Engineer: The target is a bacterial transcriptional repressor.

Target sequence: MLYDYNCPRSPMLYKMTKQRTAILSFLRSQHAHAHPSAEEIYTAVKKAIPSMSLGTVYRNLSFLRDKGIIEEFSFGKDKKMRYEAFVETHAHFTCEKCGTVEDVRFARPDLFIAACGKTLDHEIHKLNISCKGICRNCMKASS

Starting minibinder: RRYRWEFPLRSGGLTPDEIADRALRSVRDETERRKQRTILRLLIEELRAARPEFNQEVTAEIEA

Computed backbone of the complex, before any changes:
Amino acid sequence: MLYDYNCPRSPMLYKMTKQRTAILSFLRSQHAHAHPSAEEIYTAVKKAIPSMSLGTVYRNLSFLRDKGIIEEFSFGKDKKMRYEAFVETHAHFTCEKCGTVEDVRFARPDLFIAACGKTLDHEIHKLNISCKGICRNCMKASS
Amino acid sequence: RRYRWEFPLRSGGLTPDEIADRALRSVRDETERRKQRTILRLLIEELRAARPEFNQEVTAEIEA
Repeated sequence: MLYDYNCPRSPMLYKMTKQRTAILSFLRSQHAHAHPSAEEIYTAVKKAIPSMSLGTVYRNLSFLRDKGIIEEFSFGKDKKMRYEAFVETHAHFTCEKCGTVEDVRFARPDLFIAACGKTLDHEIHKLNISCKGICRNCMKASS
Repeated sequence: RRYRWEFPLRSGGLTPDEIADRALRSVRDETERRKQRTILRLLIEELRAARPEFNQEVTAEIEA
């Protein structure tokens, strides 16, 4: 077996520092449509850990992303990377009118991933799903 | 691998299969068309469940 700290079937011990725990707890406390940037995360966690640096935030986000504990993405016109603790398969729906990005949670995400893997004859490690359209609020405004 | 589709989430009582078939009409390779149809049908089903009142055009991308 290859040595791989990122393998989900080989649970590896990793250090959960106070700083890393604060970042993860903040992300887990966010509403589904809240997708904070690294700077927004830094601002929030610095209140609890004044010694926190932005560089430390970036390093911990990279670590958590590489372990599959959080997701990193970008969308819309904002080029900044965004973060969320929800790692189950879902879609990001971008409204073409207002630019709001919503999480679309799948009813059976494991079945969707399995069907994709079987259909493509691939072992799927990551699936990025993005959708564009008009959100509920913008549809109501136009009708 | 990357897929991109454009389709109405709901159209005139069409099933997810029928919507997928129409979205894939330009895909000539039968094997590839069947693969995309399988994935797209399931995506349409999941989006319909999440958006029960939604009937607008959707552009969707999947990258695996």

Analyst: All structures and binding outcomes here are computed predictions, and none has been measured.

Engineer: What does Y3F+A50L do to the binder?

Analyst: Predicted binding is stronger, so this mutant becomes the current lead. Phe3, on the first strand, rests against target Leu120 as tyrosine does. On the second helix, Ala50 only grazes target Val104 and Arg105, whereas Leu50 lies against Arg105 and Phe106. The binder repositions, and its Glu46 loses hydrogen bonds to the target backbone. Added nonpolar contact may help, but the two mutations share the credit.

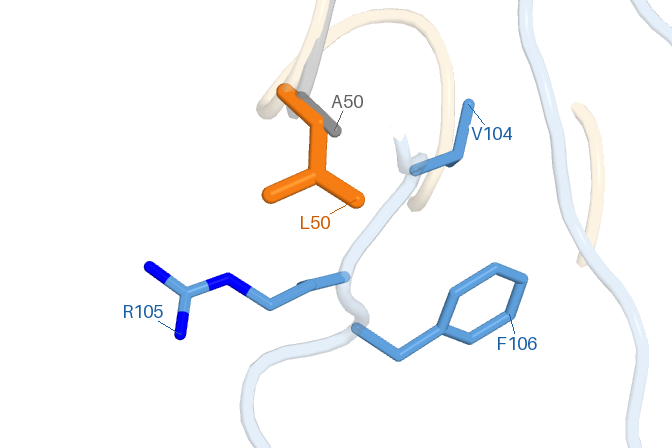
A50L beside target Val104, Arg105 and Phe106, with the old binder overlaid on the new pose, the old side chain gray, the new one orange and target residues blue. Each close-up shows one of several predicted models, with close polar atoms joined by dashes; the text counts only contacts that most of the models share.

Engineer: And L50Q?

Analyst: It scores below the current lead. Glutamine meets target Val104 and Arg105 but leaves Phe106, as does binder Leu47 when the binder moves. Binder Glu46 regains its hydrogen bonds, which suggests that covering the aromatic ring is worth more.

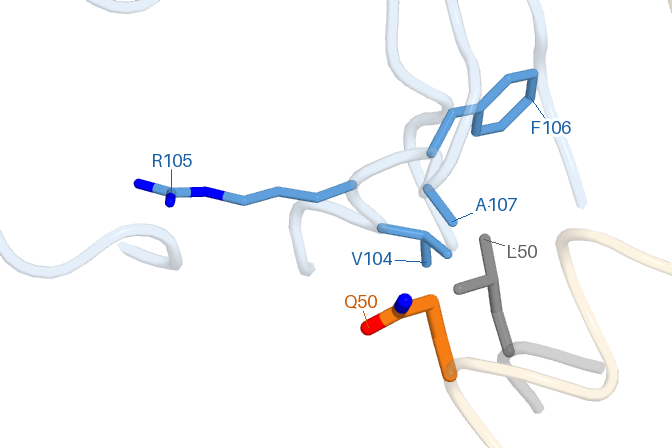
L50Q with target Val104, Arg105, Phe106 and Ala107.

Engineer: What about V58E?

Analyst: It is far less likely to bind, by the model. Val58, on the binder's second strand, sits against target Cys131, and with glutamate no reliable binding arrangement emerges. Burying a charge in that nonpolar spot is probably costly.

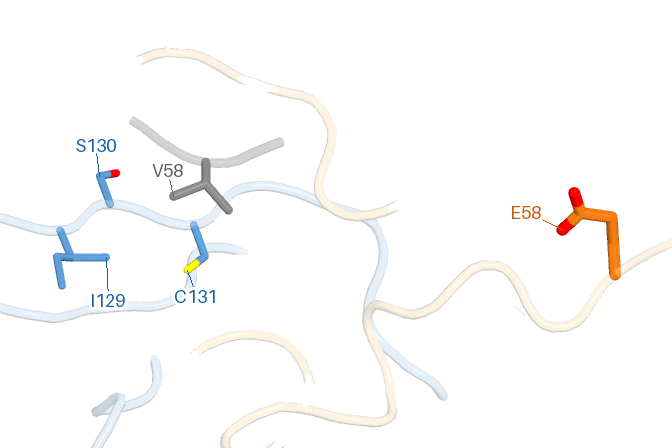
V58E overlaid on the earlier design's pose, beside target Ile129, Ser130 and Cys131.

Engineer: How does E61M fare?

Analyst: It is predicted to be harmless, with no gain to carry forward. Methionine gives up glutamate's side-chain hydrogen bond to target Asn128 and leans on Lys126 and Asn128 instead. The backbone bond to Asn128 survives, and may be what counts in this pairing of strands.

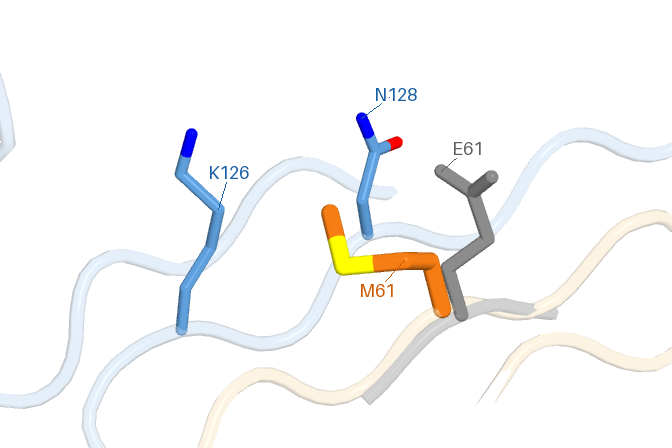
E61M with target Lys126 and Asn128.

Engineer: And its neighbor, A60H?

Analyst: Predicted binding is much weaker. Ala60 only brushes target Asn128 and Ile129, yet the histidine mutant cannot be placed with confidence. There may be no room for a ring where the strands meet.

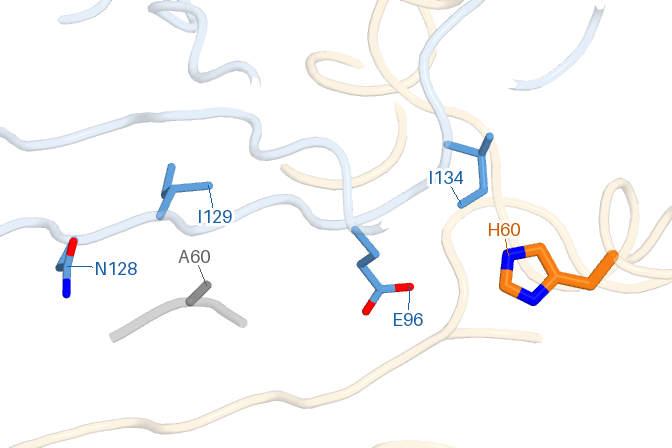
A60H overlaid on the earlier design's pose, near target Glu96, Asn128, Ile129 and Ile134.

Engineer: What happens with R51Y+E61H?

Analyst: It scores far below the current lead. In the binder's loop, Arg51's salt bridge to target Glu102 gives way to a tyrosine contact with Val104. His61 loses the hydrogen bonds to target Asn128, and the repositioned binder's Glu57 unpairs from target Lys132. Losing either the charge pair or the strand pairing could explain it.

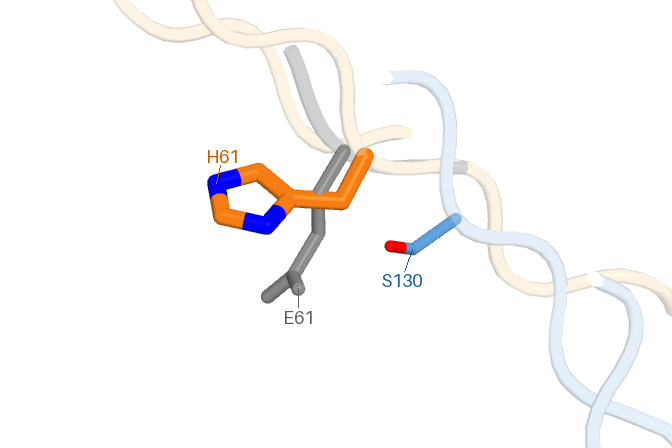
E61H near target Ser130, with the old binder overlaid on the new pose.

Engineer: What does E63R do?

Analyst: The mutant is expected to be a weaker binder. Near the strand's end, arginine keeps the backbone bonds to target His125 and Lys126 but loses glutamate's side-chain contact with Lys126. A positive charge plausibly sits poorly beside that lysine.

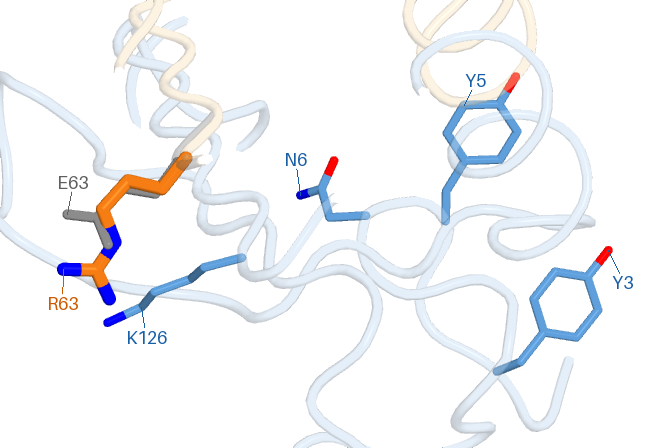
E63R with target Tyr3, Tyr5, Asn6 and Lys126.

Engineer: And T38S, on the second helix?

Analyst: Predicted binding is essentially unchanged, and the current lead stays. Threonine rests on target Thr119, while serine, a methyl group shorter, hardly reaches it. That contact seems to contribute little.

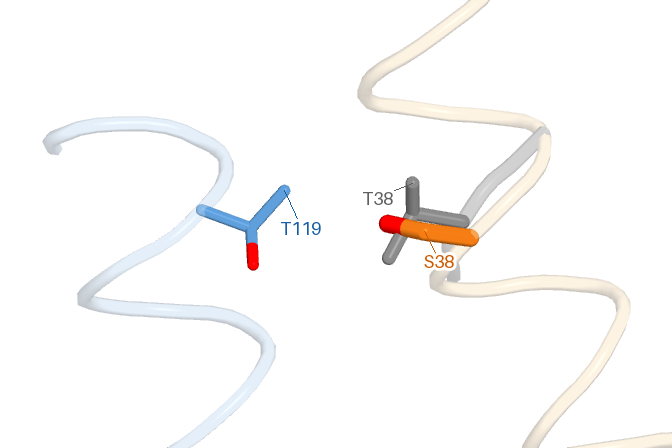
T38S with target Thr119.

Engineer: How about L50R+E57N?

Analyst: The pair is predicted to be harmful. Arg50 hydrogen-bonds to the backbone of target Arg105 but leaves Phe106, as do binder Leu43 and Leu47. In the altered pose, Asn57 and Thr59 lose their backbone bonds to target Lys132 and Ser130. Both nonpolar contact and strand pairing suffer, so neither mutation can be singled out.

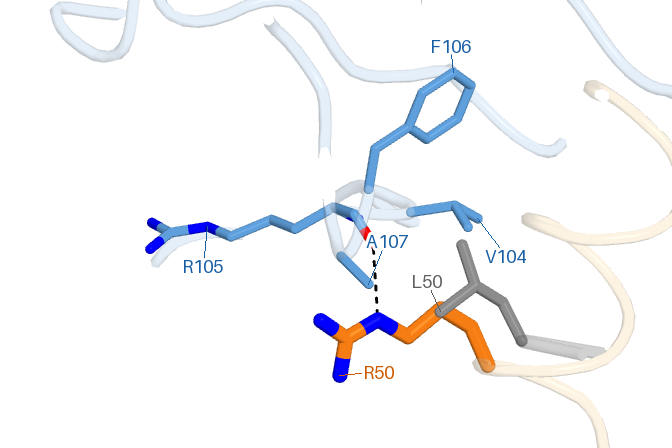
L50R with target Val104, Arg105, Phe106 and Ala107.

Engineer: What comes of I39L+L43F?

Analyst: This mutant is expected to be a far weaker binder. On the helix, Ile39 fits against target Cys116, Thr119 and Leu120, and Leu43 against Phe106 and Phe112. With both replaced, the model finds no convincing complex. The new residues are still hydrophobic, so shape or bulk is the likely problem, at either position or both.

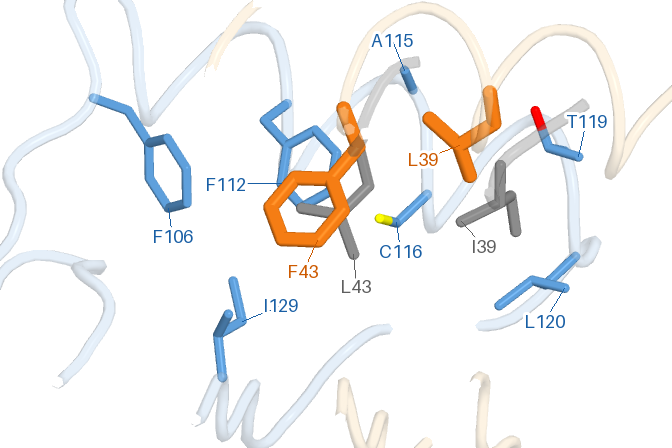
I39L+L43F among target Phe106, Phe112, Cys116, Thr119, Leu120 and Ile129.

Engineer: And L50R+E53D?

Analyst: It is less likely to bind, by the model. Loop residue 53 trades contact with target Met139 for a salt bridge to Arg136. Arg50 again bonds to the target's Arg105 backbone and leaves Phe106, while binder Glu57 and Thr59 lose their strand pairing. That pairing also loosens with L50Q, hinting that leucine helps seat the binder, though Asp53 may contribute here.

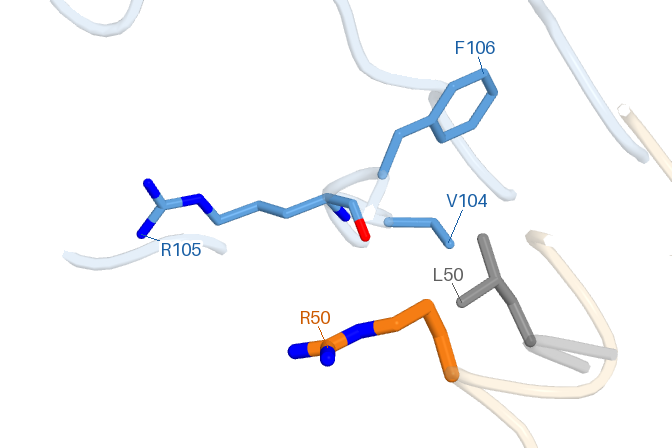
L50R with target Val104, Arg105 and Phe106.

Engineer: What about E63H?

Analyst: It scores level with the current lead and is not kept. Histidine preserves the backbone bonds to target His125 and Lys126 and, unlike arginine, stays against Lys126. A negative charge therefore seems unnecessary here.

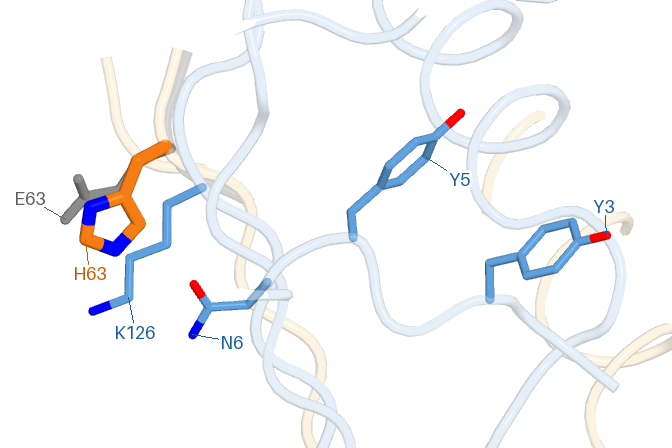
E63H with target Tyr3, Tyr5, Asn6 and Lys126.

Engineer: How does E53N+E57A do?

Analyst: Predicted binding is weaker. Asn53 only skims target Met139, and Ala57 loses the backbone bond to target Lys132. The Met139 contact also disappears in harmless mutants, so frayed strand pairing is the likelier cause, though it is not isolated.

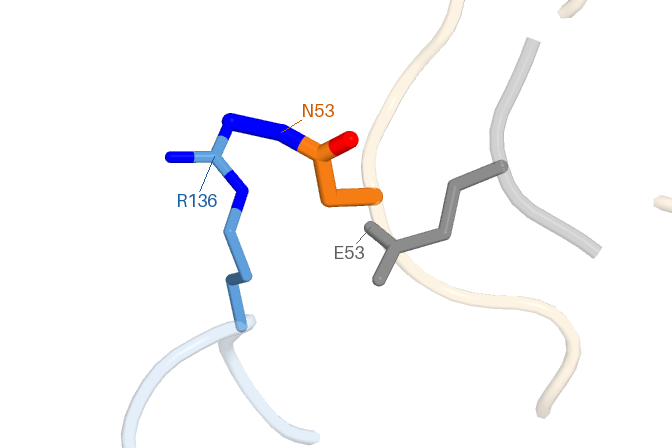
E53N near target Arg136, with the old binder overlaid on the new pose.

Engineer: And F54Q, in the loop?

Analyst: It is predicted to be helpful and becomes the current lead. Phe54 has no consistent partner on the target, and glutamine only grazes its Phe93, Ile134 and Arg136. The contacts don't explain the gain, though a polar residue may suit an exposed position.

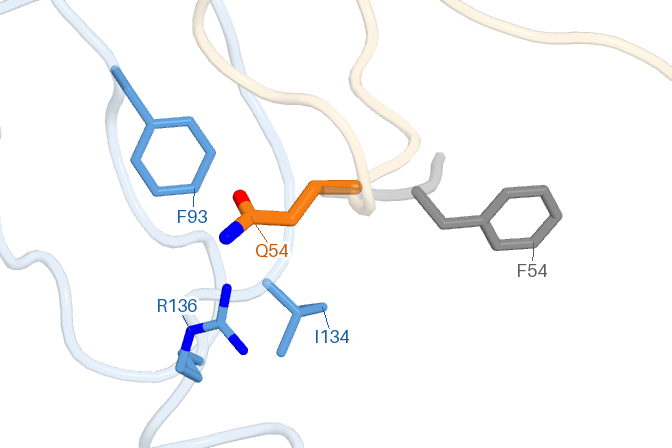
F54Q with target Phe93, Ile134 and Arg136.

Engineer: What does A64Q do?

Analyst: It scores below the current lead. The binder's terminal alanine touches target His122, and glutamine keeps that contact while adding a hydrogen bond. The contacts leave the decline unexplained.

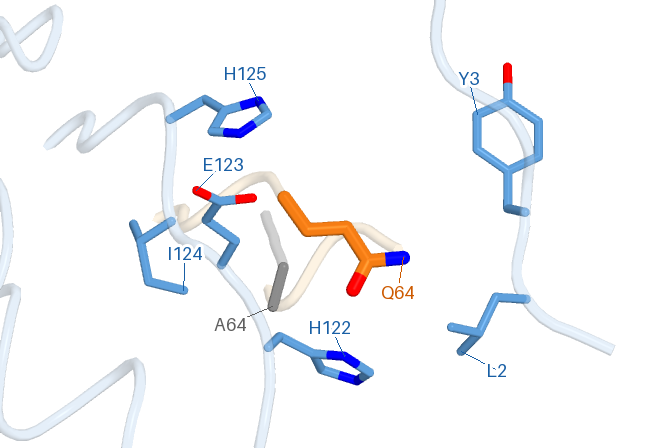
A64Q with target His122, Glu123, Ile124 and His125.

Engineer: How about Q56I?

Analyst: This mutant is expected to be a stronger binder and takes over as the current lead. In the loop, Gln56 lies against target Phe93, while isoleucine reaches both Phe93 and Cys131. That patch may prefer a nonpolar neighbor to an amide.

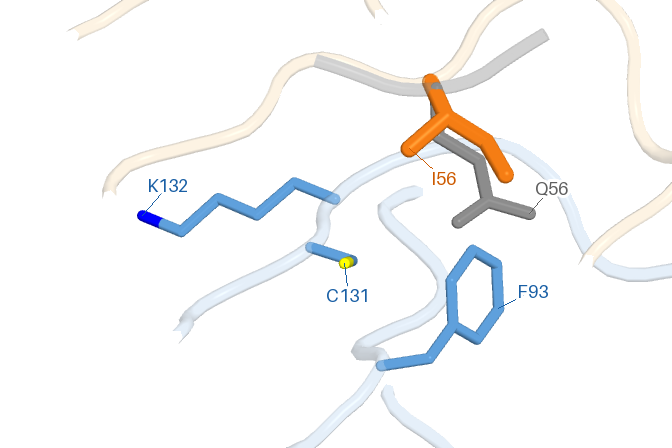
Q56I with target Phe93, Cys131 and Lys132.

Engineer: And R1Q+E61D?

Analyst: Predicted binding holds steady, so the current lead stands. Gln1 touches target His122 as arginine does. Asp61 loses the side-chain hydrogen bond to target Asn128 but keeps the backbone one, echoing E61M.

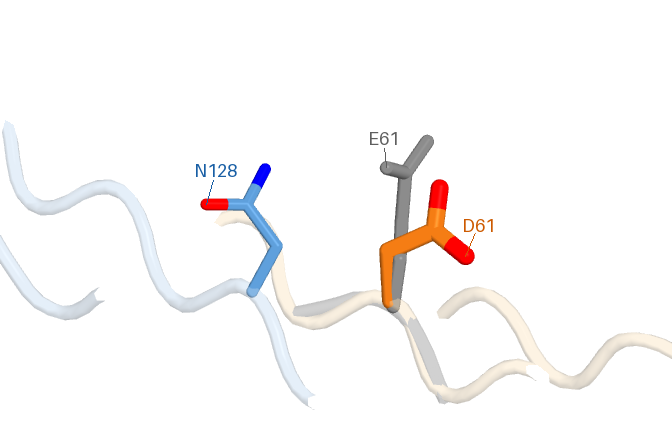
E61D with target Asn128.

Engineer: What about I56A?

Analyst: It scores about even with the current lead, which keeps isoleucine. Alanine makes only slight contact with target Phe93 and Cys131, but binder Gln54 gains a hydrogen bond to the target's Ile134 backbone and a contact with Arg136. Those may compensate, or shedding the amide at position 56 may matter more than adding bulk.

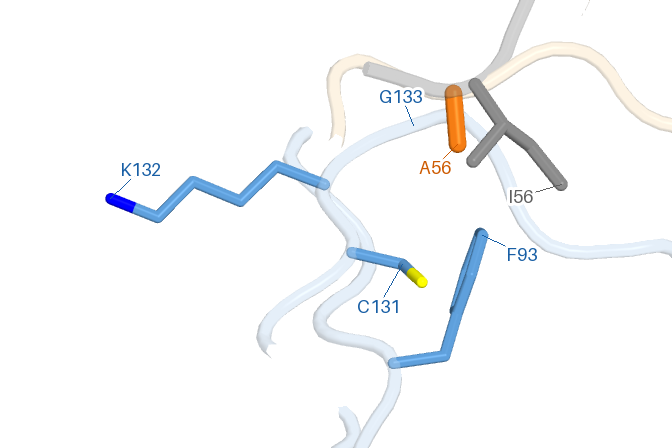
I56A with target Phe93, Cys131, Lys132 and Gly133.

Engineer: Which design is best overall?

Analyst: The one carrying Y3F+A50L+F54Q+Q56I. Its predicted binding is far stronger than the starting design's, and its interface is modelled with confidence.

Final sequence: RRFRWEFPLRSGGLTPDEIADRALRSVRDETERRKQRTILRLLIEELRALRPEQNIEVTAEIEA

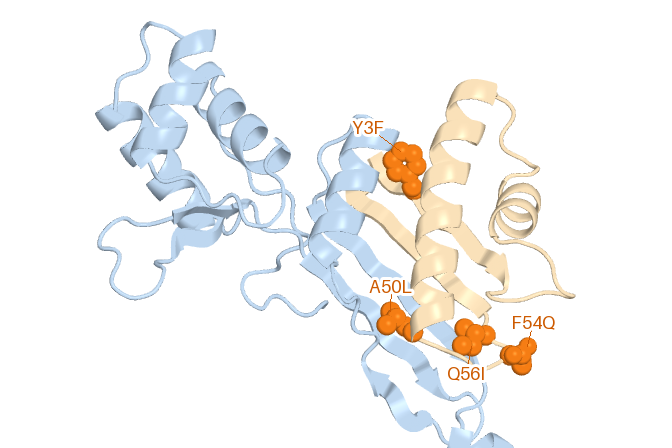
The final complex, with the target pale blue, the binder pale orange and side chains that differ from the start as orange spheres.

Engineer: What does this target want from a binder?

Analyst: The predictions favor a hydrophobic helix face beside a paired strand. Binder Ile39, Leu42, Leu43, Leu47 and Leu50 cover the target surface around Phe106, Phe112, Cys116 and Leu120, with leucine preferred over polar residues at 50. Binder residues 57, 59, 61 and 63 make backbone bonds along the target strand from Lys132 to His125, and side chains at 61 and 63 have some freedom.

Between those, the predictions favor a small residue at 60 and valine at 58, while Ile62 supplies further nonpolar contact. In the loop they favor glutamine at 54 and a nonpolar residue at 56, with Arg51 kept opposite target Glu102.

They argue against glutamate at 58, histidine at 60, arginine at 63, glutamine at 64 and reshaping 39 and 43 together. Extra hydrogen bonds do not appear to repay lost nonpolar contact or loosened strand pairing.